# Side-chain edits in a nanobody against a DUF695 protein

The starting design is a 116-residue nanobody that sits against the strands and adjoining loops of a DUF695 domain-containing protein from Flavobacteriaceae. Every structure, gain, loss and neutral result here is computed rather than measured.

Target: MEWLTTQTEYEGLPLYLRIPNYKNIWEYKSRYPELISITHEFESTKDNGLPTSGYNKSLMDFDFDVVNIFQGENSGIIFLVETYGGERNYWFYGEDSKAISKLFNELKSKYPDKKIKLDCQNNSDWSFIKDYPVQLYKNQ

Starting nanobody: QLQLVESGGGLVQAGGSLRLSCTASGSTRIMGWFRQGPGKEREFVAVIFWRDDRTYYVDSVKGRFTISRDNAKNTLYLQMNSLKSEDTAVYYCAARGEMSFGYAYWGKGTRVTVSS

Here is the predicted structure of the unmutated complex.
Amino acid sequence: MEWLTTQTEYEGLPLYLRIPNYKNIWEYKSRYPELISITHEFESTKDNGLPTSGYNKSLMDFDFDVVNIFQGENSGIIFLVETYGGERNYWFYGEDSKAISKLFNELKSKYPDKKIKLDCQNNSDWSFIKDYPVQLYKNQ
Amino acid sequence: QLQLVESGGGLVQAGGSLRLSCTASGSTRIMGWFRQGPGKEREFVAVIFWRDDRTYYVDSVKGRFTISRDNAKNTLYLQMNSLKSEDTAVYYCAARGEMSFGYAYWGKGTRVTVSS
Repeated sequence: MEWLTTQTEYEGLPLYLRIPNYKNIWEYKSRYPELISITHEFESTKDNGLPTSGYNKSLMDFDFDVVNIFQGENSGIIFLVETYGGERNYWFYGEDSKAISKLFNELKSKYPDKKIKLDCQNNSDWSFIKDYPVQLYKNQ
Repeated sequence: QLQLVESGGGLVQAGGSLRLSCTASGSTRIMGWFRQGPGKEREFVAVIFWRDDRTYYVDSVKGRFTISRDNAKNTLYLQMNSLKSEDTAVYYCAARGEMSFGYAYWGKGTRVTVSS
């Protein structure tokens, strides 16, 4: 899958986005009503909240595992990786909070030194992805 | 819902000092100060990162303003020294929320007026 990348500014700080290039992400809307975030707090950042270069390189395996957390489960999709303000947020839509909670606990066990948090919220209208300040996907 | 309440604004002469406080109703990550001057858009002032207390400032306030926090009191501070007339603004504290982009929670603001 091809990924689109962009860097812009929001509220005076740099905002870096990685966006999976789905041909039609909206086909998943009826399956995946749950908005899911996995937040990783950086241990080493530049003054502007972006990760330092060496630290960011050290995250390569962790980033791969978070991006692919639903691999083989067919229970959700990633739609955005957001780097801003000292954190990286991985945004997903999924079928429910139970499936992701189990996968998240496995992630925590593999990376006990990473400061990560899982949050889930029903968002069946997909308003979060539609109302994001930077257009992520073209209209359905 | 997280509530943010600013205090400490007022009238001060140029060269003077003020200390702003912002009390949060619960724990939060990444807190910052913003300001809106007369006829201007809101602008970033300072942020403090939750875990390592590292700080970042807009260039116009570096060396004059200091952001700090007291996690036990859920309180954010902005010490403003060597105030200039251009610092006149309504100052807002803001916090990052869960399940939202950027700063989801904003206080009502506290007015700072710097007279010459």

Numbering is sequential along each chain. In the binder's third binding loop (CDR3), M99 and F101 occupy largely hydrophobic patches, while R96 pairs with target E82 and E87. Binder R29 in CDR1 also meets target E87, and the CDR2 region lies against target loops. Each candidate is compared with the working design, the best so far.

## Y103E

Binder Y103, in CDR3, grazes target L13 and Y84. Glutamate is expected to reduce affinity. No reliable pose emerges, though a carboxylate may be unwelcome on this acidic surface.

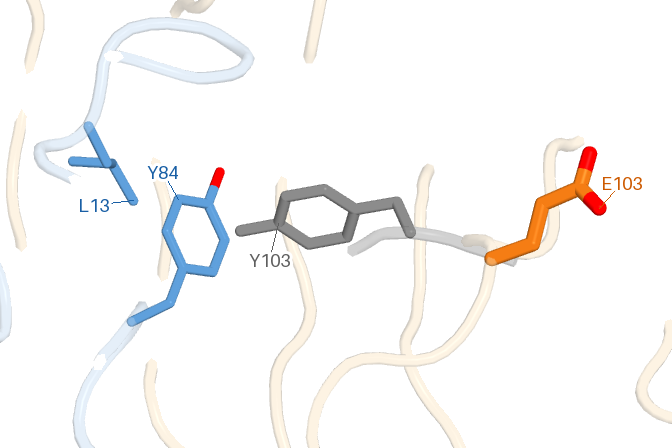
Y103E laid onto the earlier pose, with the old side chain gray, the new one orange, and target L13 and Y84 blue. Dashes in these pictures mark polar contacts in a single prediction; some don't hold up in repeat predictions, and the text doesn't count them.

## Y56N

Binder Y56, just past CDR2, rests on target L13, D47 and N48. Asparagine comes out ahead in the prediction and is carried forward. It retains only target D47, while binder W50 gains a hydrogen bond to target E87, so the benefit may be indirect.

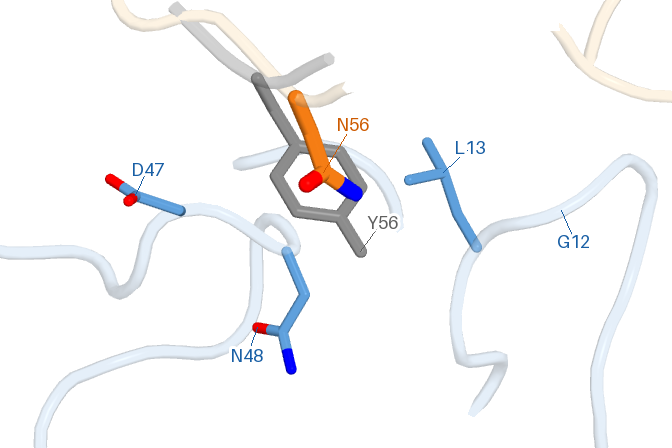
Y56N beside target L13, D47 and N48.

## F101P

Binder F101 nestles among target Y10, L15, E82, Y132 and P133. Proline leaves predicted affinity about level and is not adopted. It meets target F128, D131 and Y132; new contacts elsewhere, including a hydrogen bond from binder R29 to target N89, may offset the missing ring in this pose.

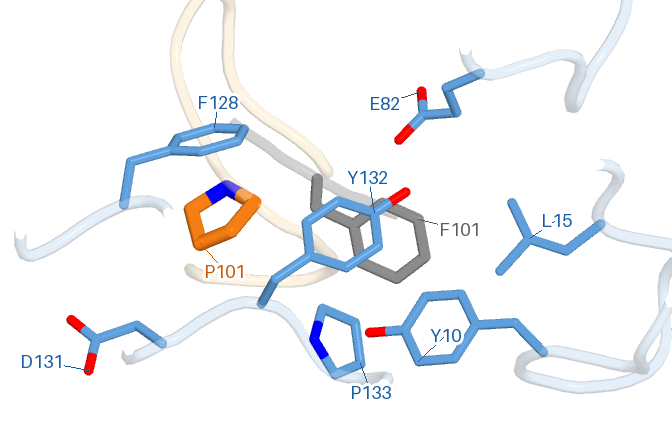
F101P among target Y10, L15, F128 and Y132.

## M99F

Binder M99 lies across target L35, W91, D119 and C120. With phenylalanine, the modelled interface deteriorates. Its placement is uncertain, but a rigid ring probably fits these strands less well than flexible methionine.

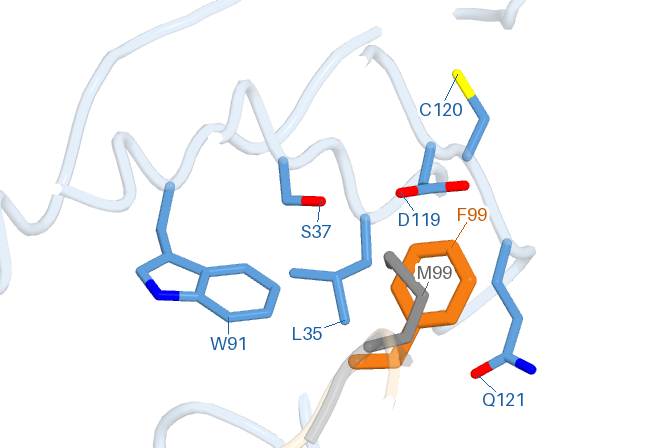
M99F against target L35, W91, D119 and C120.

## Y103R

In the working design, binder Y103 leans on target E11 and Y84. Arginine comes out far behind in the prediction, with no dependable pose. Since both charges fare poorly, the neutral aromatic ring seems to matter.

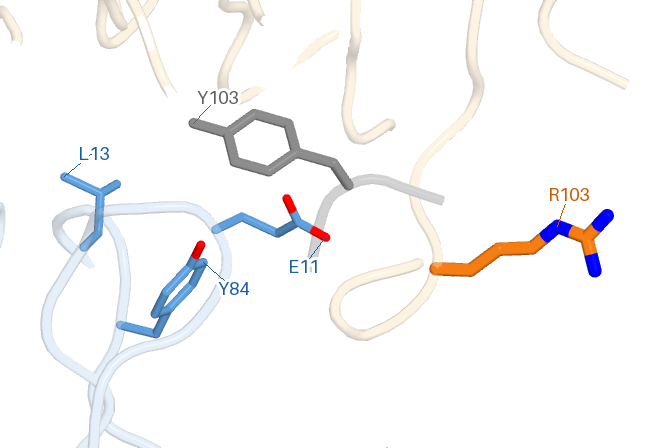
Y103R laid onto the earlier pose near target E11, L13 and Y84.

## F49N

Binder F49, in CDR2, covers target G49 and G85. Asparagine is expected to reduce affinity. It hydrogen-bonds to the backbone of target G85, while binder W50 loses its bond to target E87. Exposed glycines may be better served by a broad nonpolar partner.

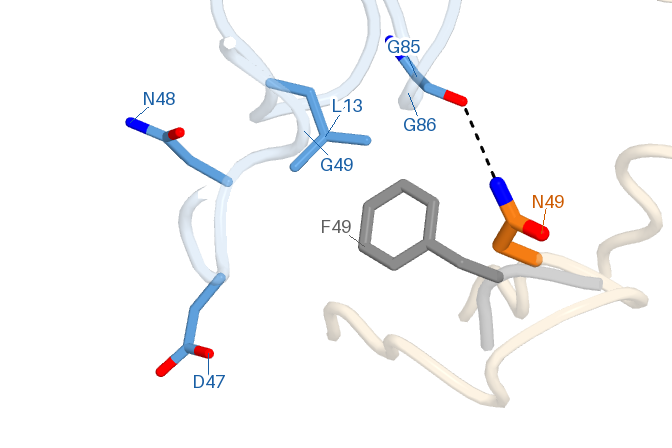
F49N over target G49 and G85.

## R51Y

Binder R51, also in CDR2, forms a salt bridge with target E41 and touches target K115. Tyrosine falls behind in the prediction. The complex cannot be placed reliably; losing the charge pair is a plausible cause.

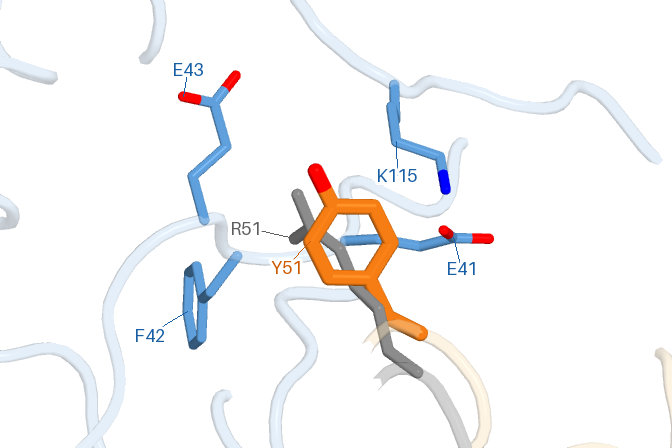
R51Y near target E41 and K115.

## R29S

Binder R29 lies against target E87 in a salt bridge. The modelled interface deteriorates sharply with serine, and the pose becomes uncertain. A short, neutral side chain presumably cannot replace arginine's reach and charge.

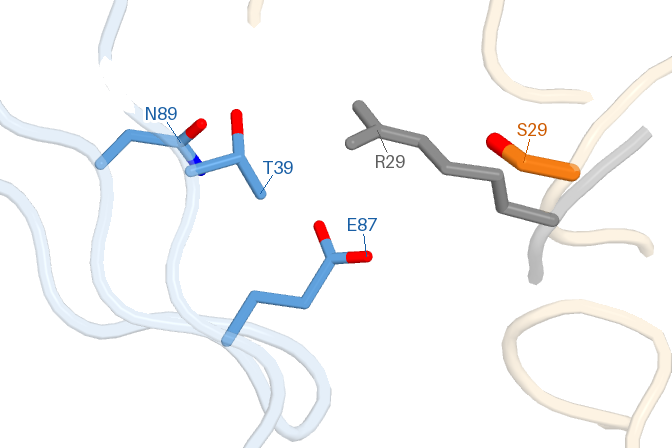
R29S facing target T39, E87 and N89.

## F49L

This candidate puts leucine in place of binder F49, over target G49 and G85. Predicted affinity is essentially unchanged, and phenylalanine stays. Leucine keeps the contact with target G85. Alongside the asparagine result, this suggests that hydrophobicity matters more here than aromaticity.

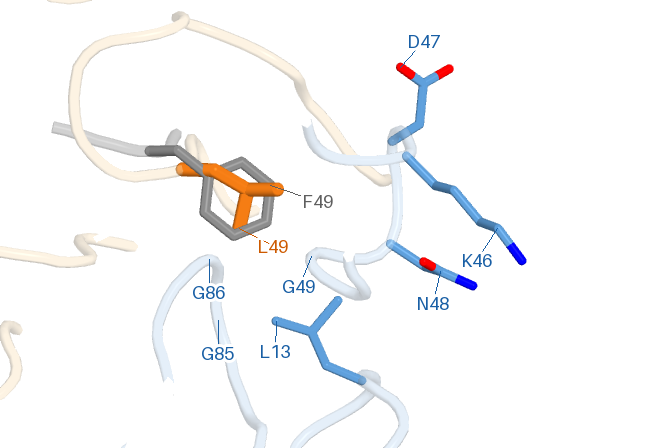
F49L beside target G49 and G85.

## R96F

Binder R96, near the start of CDR3, forms a salt bridge with target E82. Phenylalanine is expected to enhance affinity greatly and joins Y56N in the working design. The ring settles against target Y10 and Y84, and the pose shifts. Binder I30, F49 and R54 gain contacts, while binder E98 loses its salt bridge to target K117. Aromatic packing probably suits this tyrosine-lined site better than a charge that is costly to strip of water.

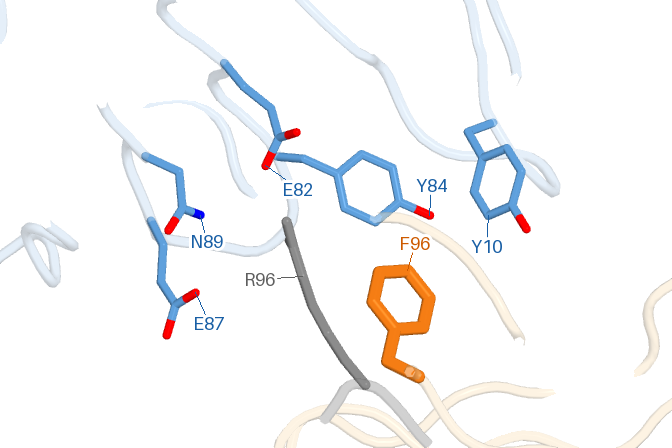
R96F among target Y10, E82 and Y84.

## N56Y

Binder N56 now touches only target L13, and this edit restores the starting tyrosine. The modelled interface improves markedly, and the edit is kept. Tyrosine spans target L13, D47, N48, G49 and G85, hydrogen-bonding to the backbone of G85. The shift that accompanies R96F apparently lets it bridge these loops, which would explain the reversed preference.

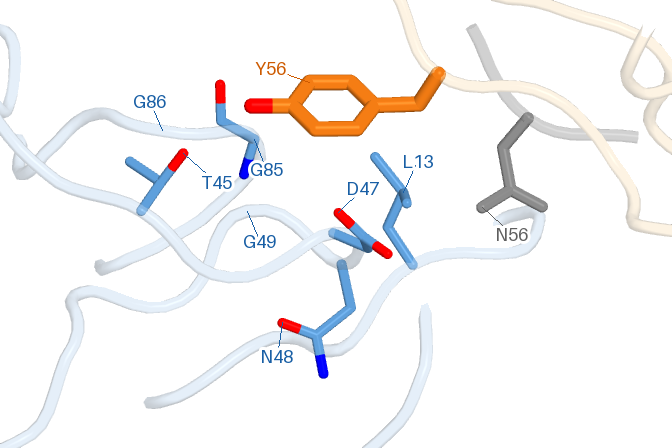
N56Y among target L13, D47, N48, G49 and G85.

## G102R

Binder G102, in CDR3, only brushes target Y10. Arginine makes little difference to the prediction and is not retained. It skims target Y10 and D131, suggesting a peripheral position with room to spare.

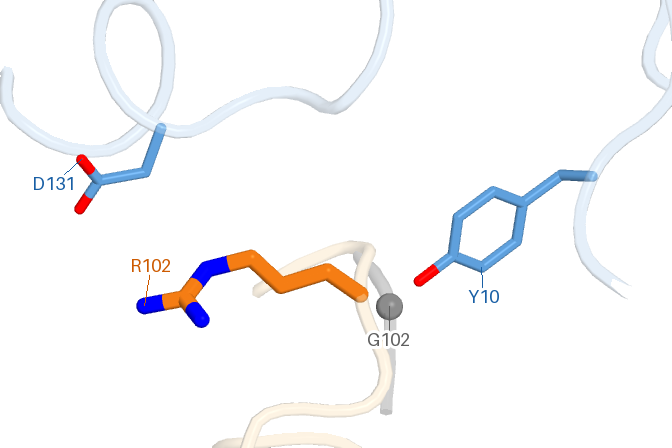
G102R near target Y10 and D131.

## M99F with F96 present

Binder M99 now contacts target L35, I36, D119, C120 and Q121. Phenylalanine is expected to reduce affinity substantially. It keeps all of these except target I36, so contacts alone hardly explain the size of the loss; poor shape matching remains plausible.

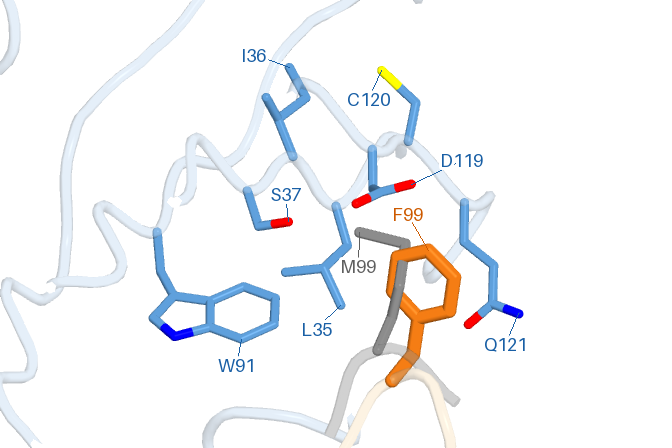
M99F against target L35, I36, D119, C120 and Q121.

## F96I

Binder F96 rests against target Y10. Isoleucine comes out far behind in the prediction and yields no trustworthy pose. Hydrophobicity alone appears insufficient: a branched side chain lacks the ring's reach and flat face.

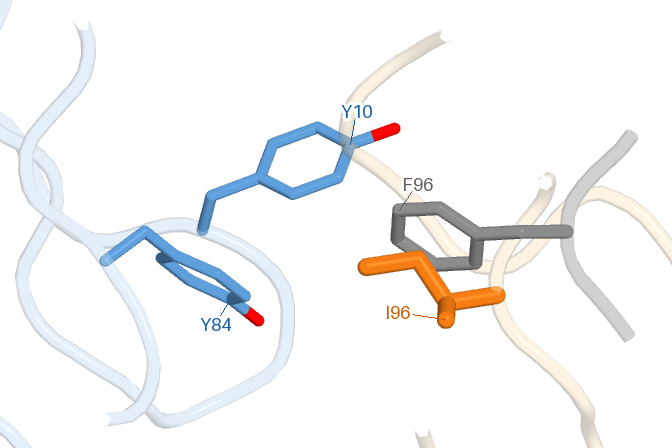
F96I beside target Y10 and Y84.

## D52K

Binder D52, in CDR2, sits near the like charge of target E41. With lysine, the modelled interface deteriorates. The new residue finds no lasting target partner, and the contacts do not explain the loss. Aspartate might help position the neighbouring binder arginines R51 and R54.

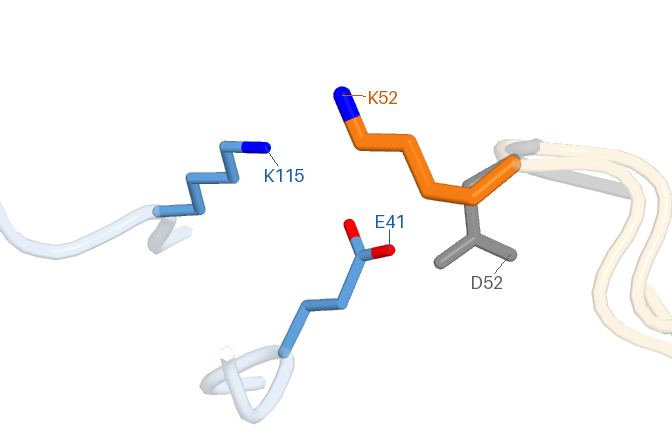
D52K near target E41 and K115.

## F101V

Binder F101 fills the space among target Y10, L15, E82, Y84, Y132 and P133. Valine is expected to reduce affinity steeply. No pose is well supported, and valine is probably too small to span the site.

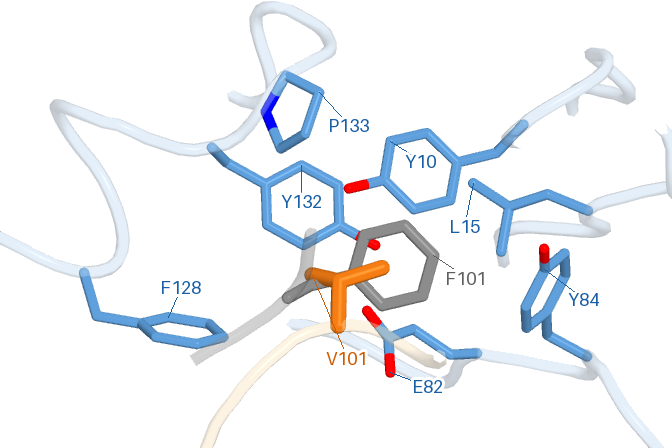
F101V among target Y10, L15, Y84 and Y132.

## F101P with F96 present

Proline replaces the same binder ring, set between target Y10, Y84, Y132 and their neighbours. The candidate comes out far behind in the prediction. Proline again meets target F128, D131 and Y132, but now binder F49 loses target Y84 and E87, and binder R54 loses target G86. The shifted pose seems more dependent on the ring than the earlier one.

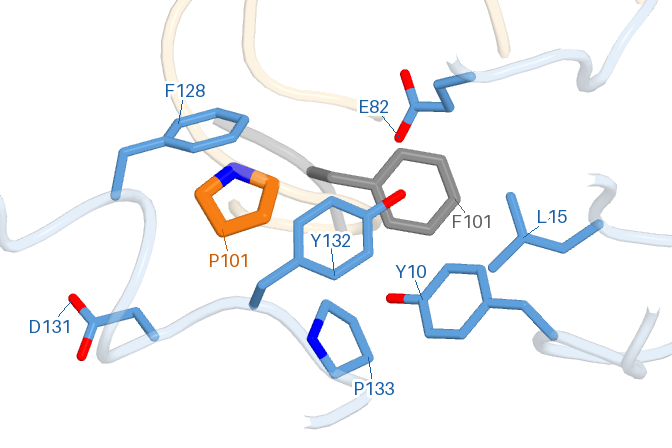
F101P beside target Y10, F128, D131 and Y132.

## The design carrying R96F

The best design overall differs from the start only by R96F, since position 56 returns to tyrosine. It comes out far ahead of the start in the prediction, with a confidently modelled interface.

Final nanobody: QLQLVESGGGLVQAGGSLRLSCTASGSTRIMGWFRQGPGKEREFVAVIFWRDDRTYYVDSVKGRFTISRDNAKNTLYLQMNSLKSEDTAVYYCAAFGEMSFGYAYWGKGTRVTVSS

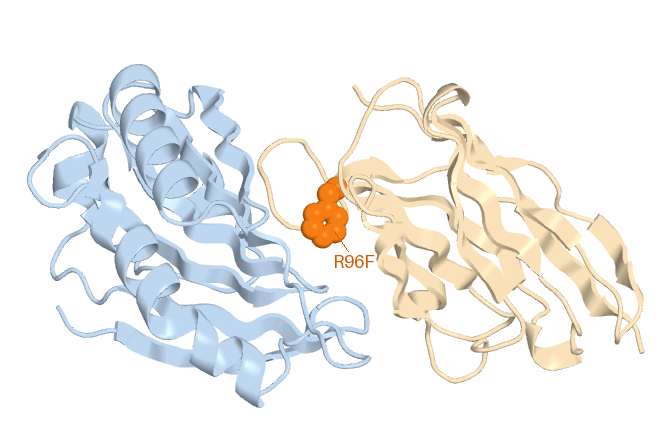
The final complex, with the target pale blue, the binder pale orange and the R96F side chain as orange spheres.

The predictions favor a hydrophobic CDR3 with specific shapes: phenylalanine at binder position 96 against target Y10, flexible methionine at 99 on the strands, and phenylalanine at 101 in the tyrosine-rich site. They also favor tyrosine at 103, a nonpolar residue at 49 and, once F96 is present, tyrosine at 56 across the target loops. Binder R29 and R51 supply positive charges for target E87 and E41, while position 102 accepts glycine or arginine.

They disfavor smaller aliphatic replacements for binder F96 and F101, phenylalanine at 99, charge at 103, asparagine at 49, lysine at 52 and the loss of R29 or R51. Because the preferences at 56 and 101 change with the pose, edits are worth reassessing whenever the modelled binder shifts.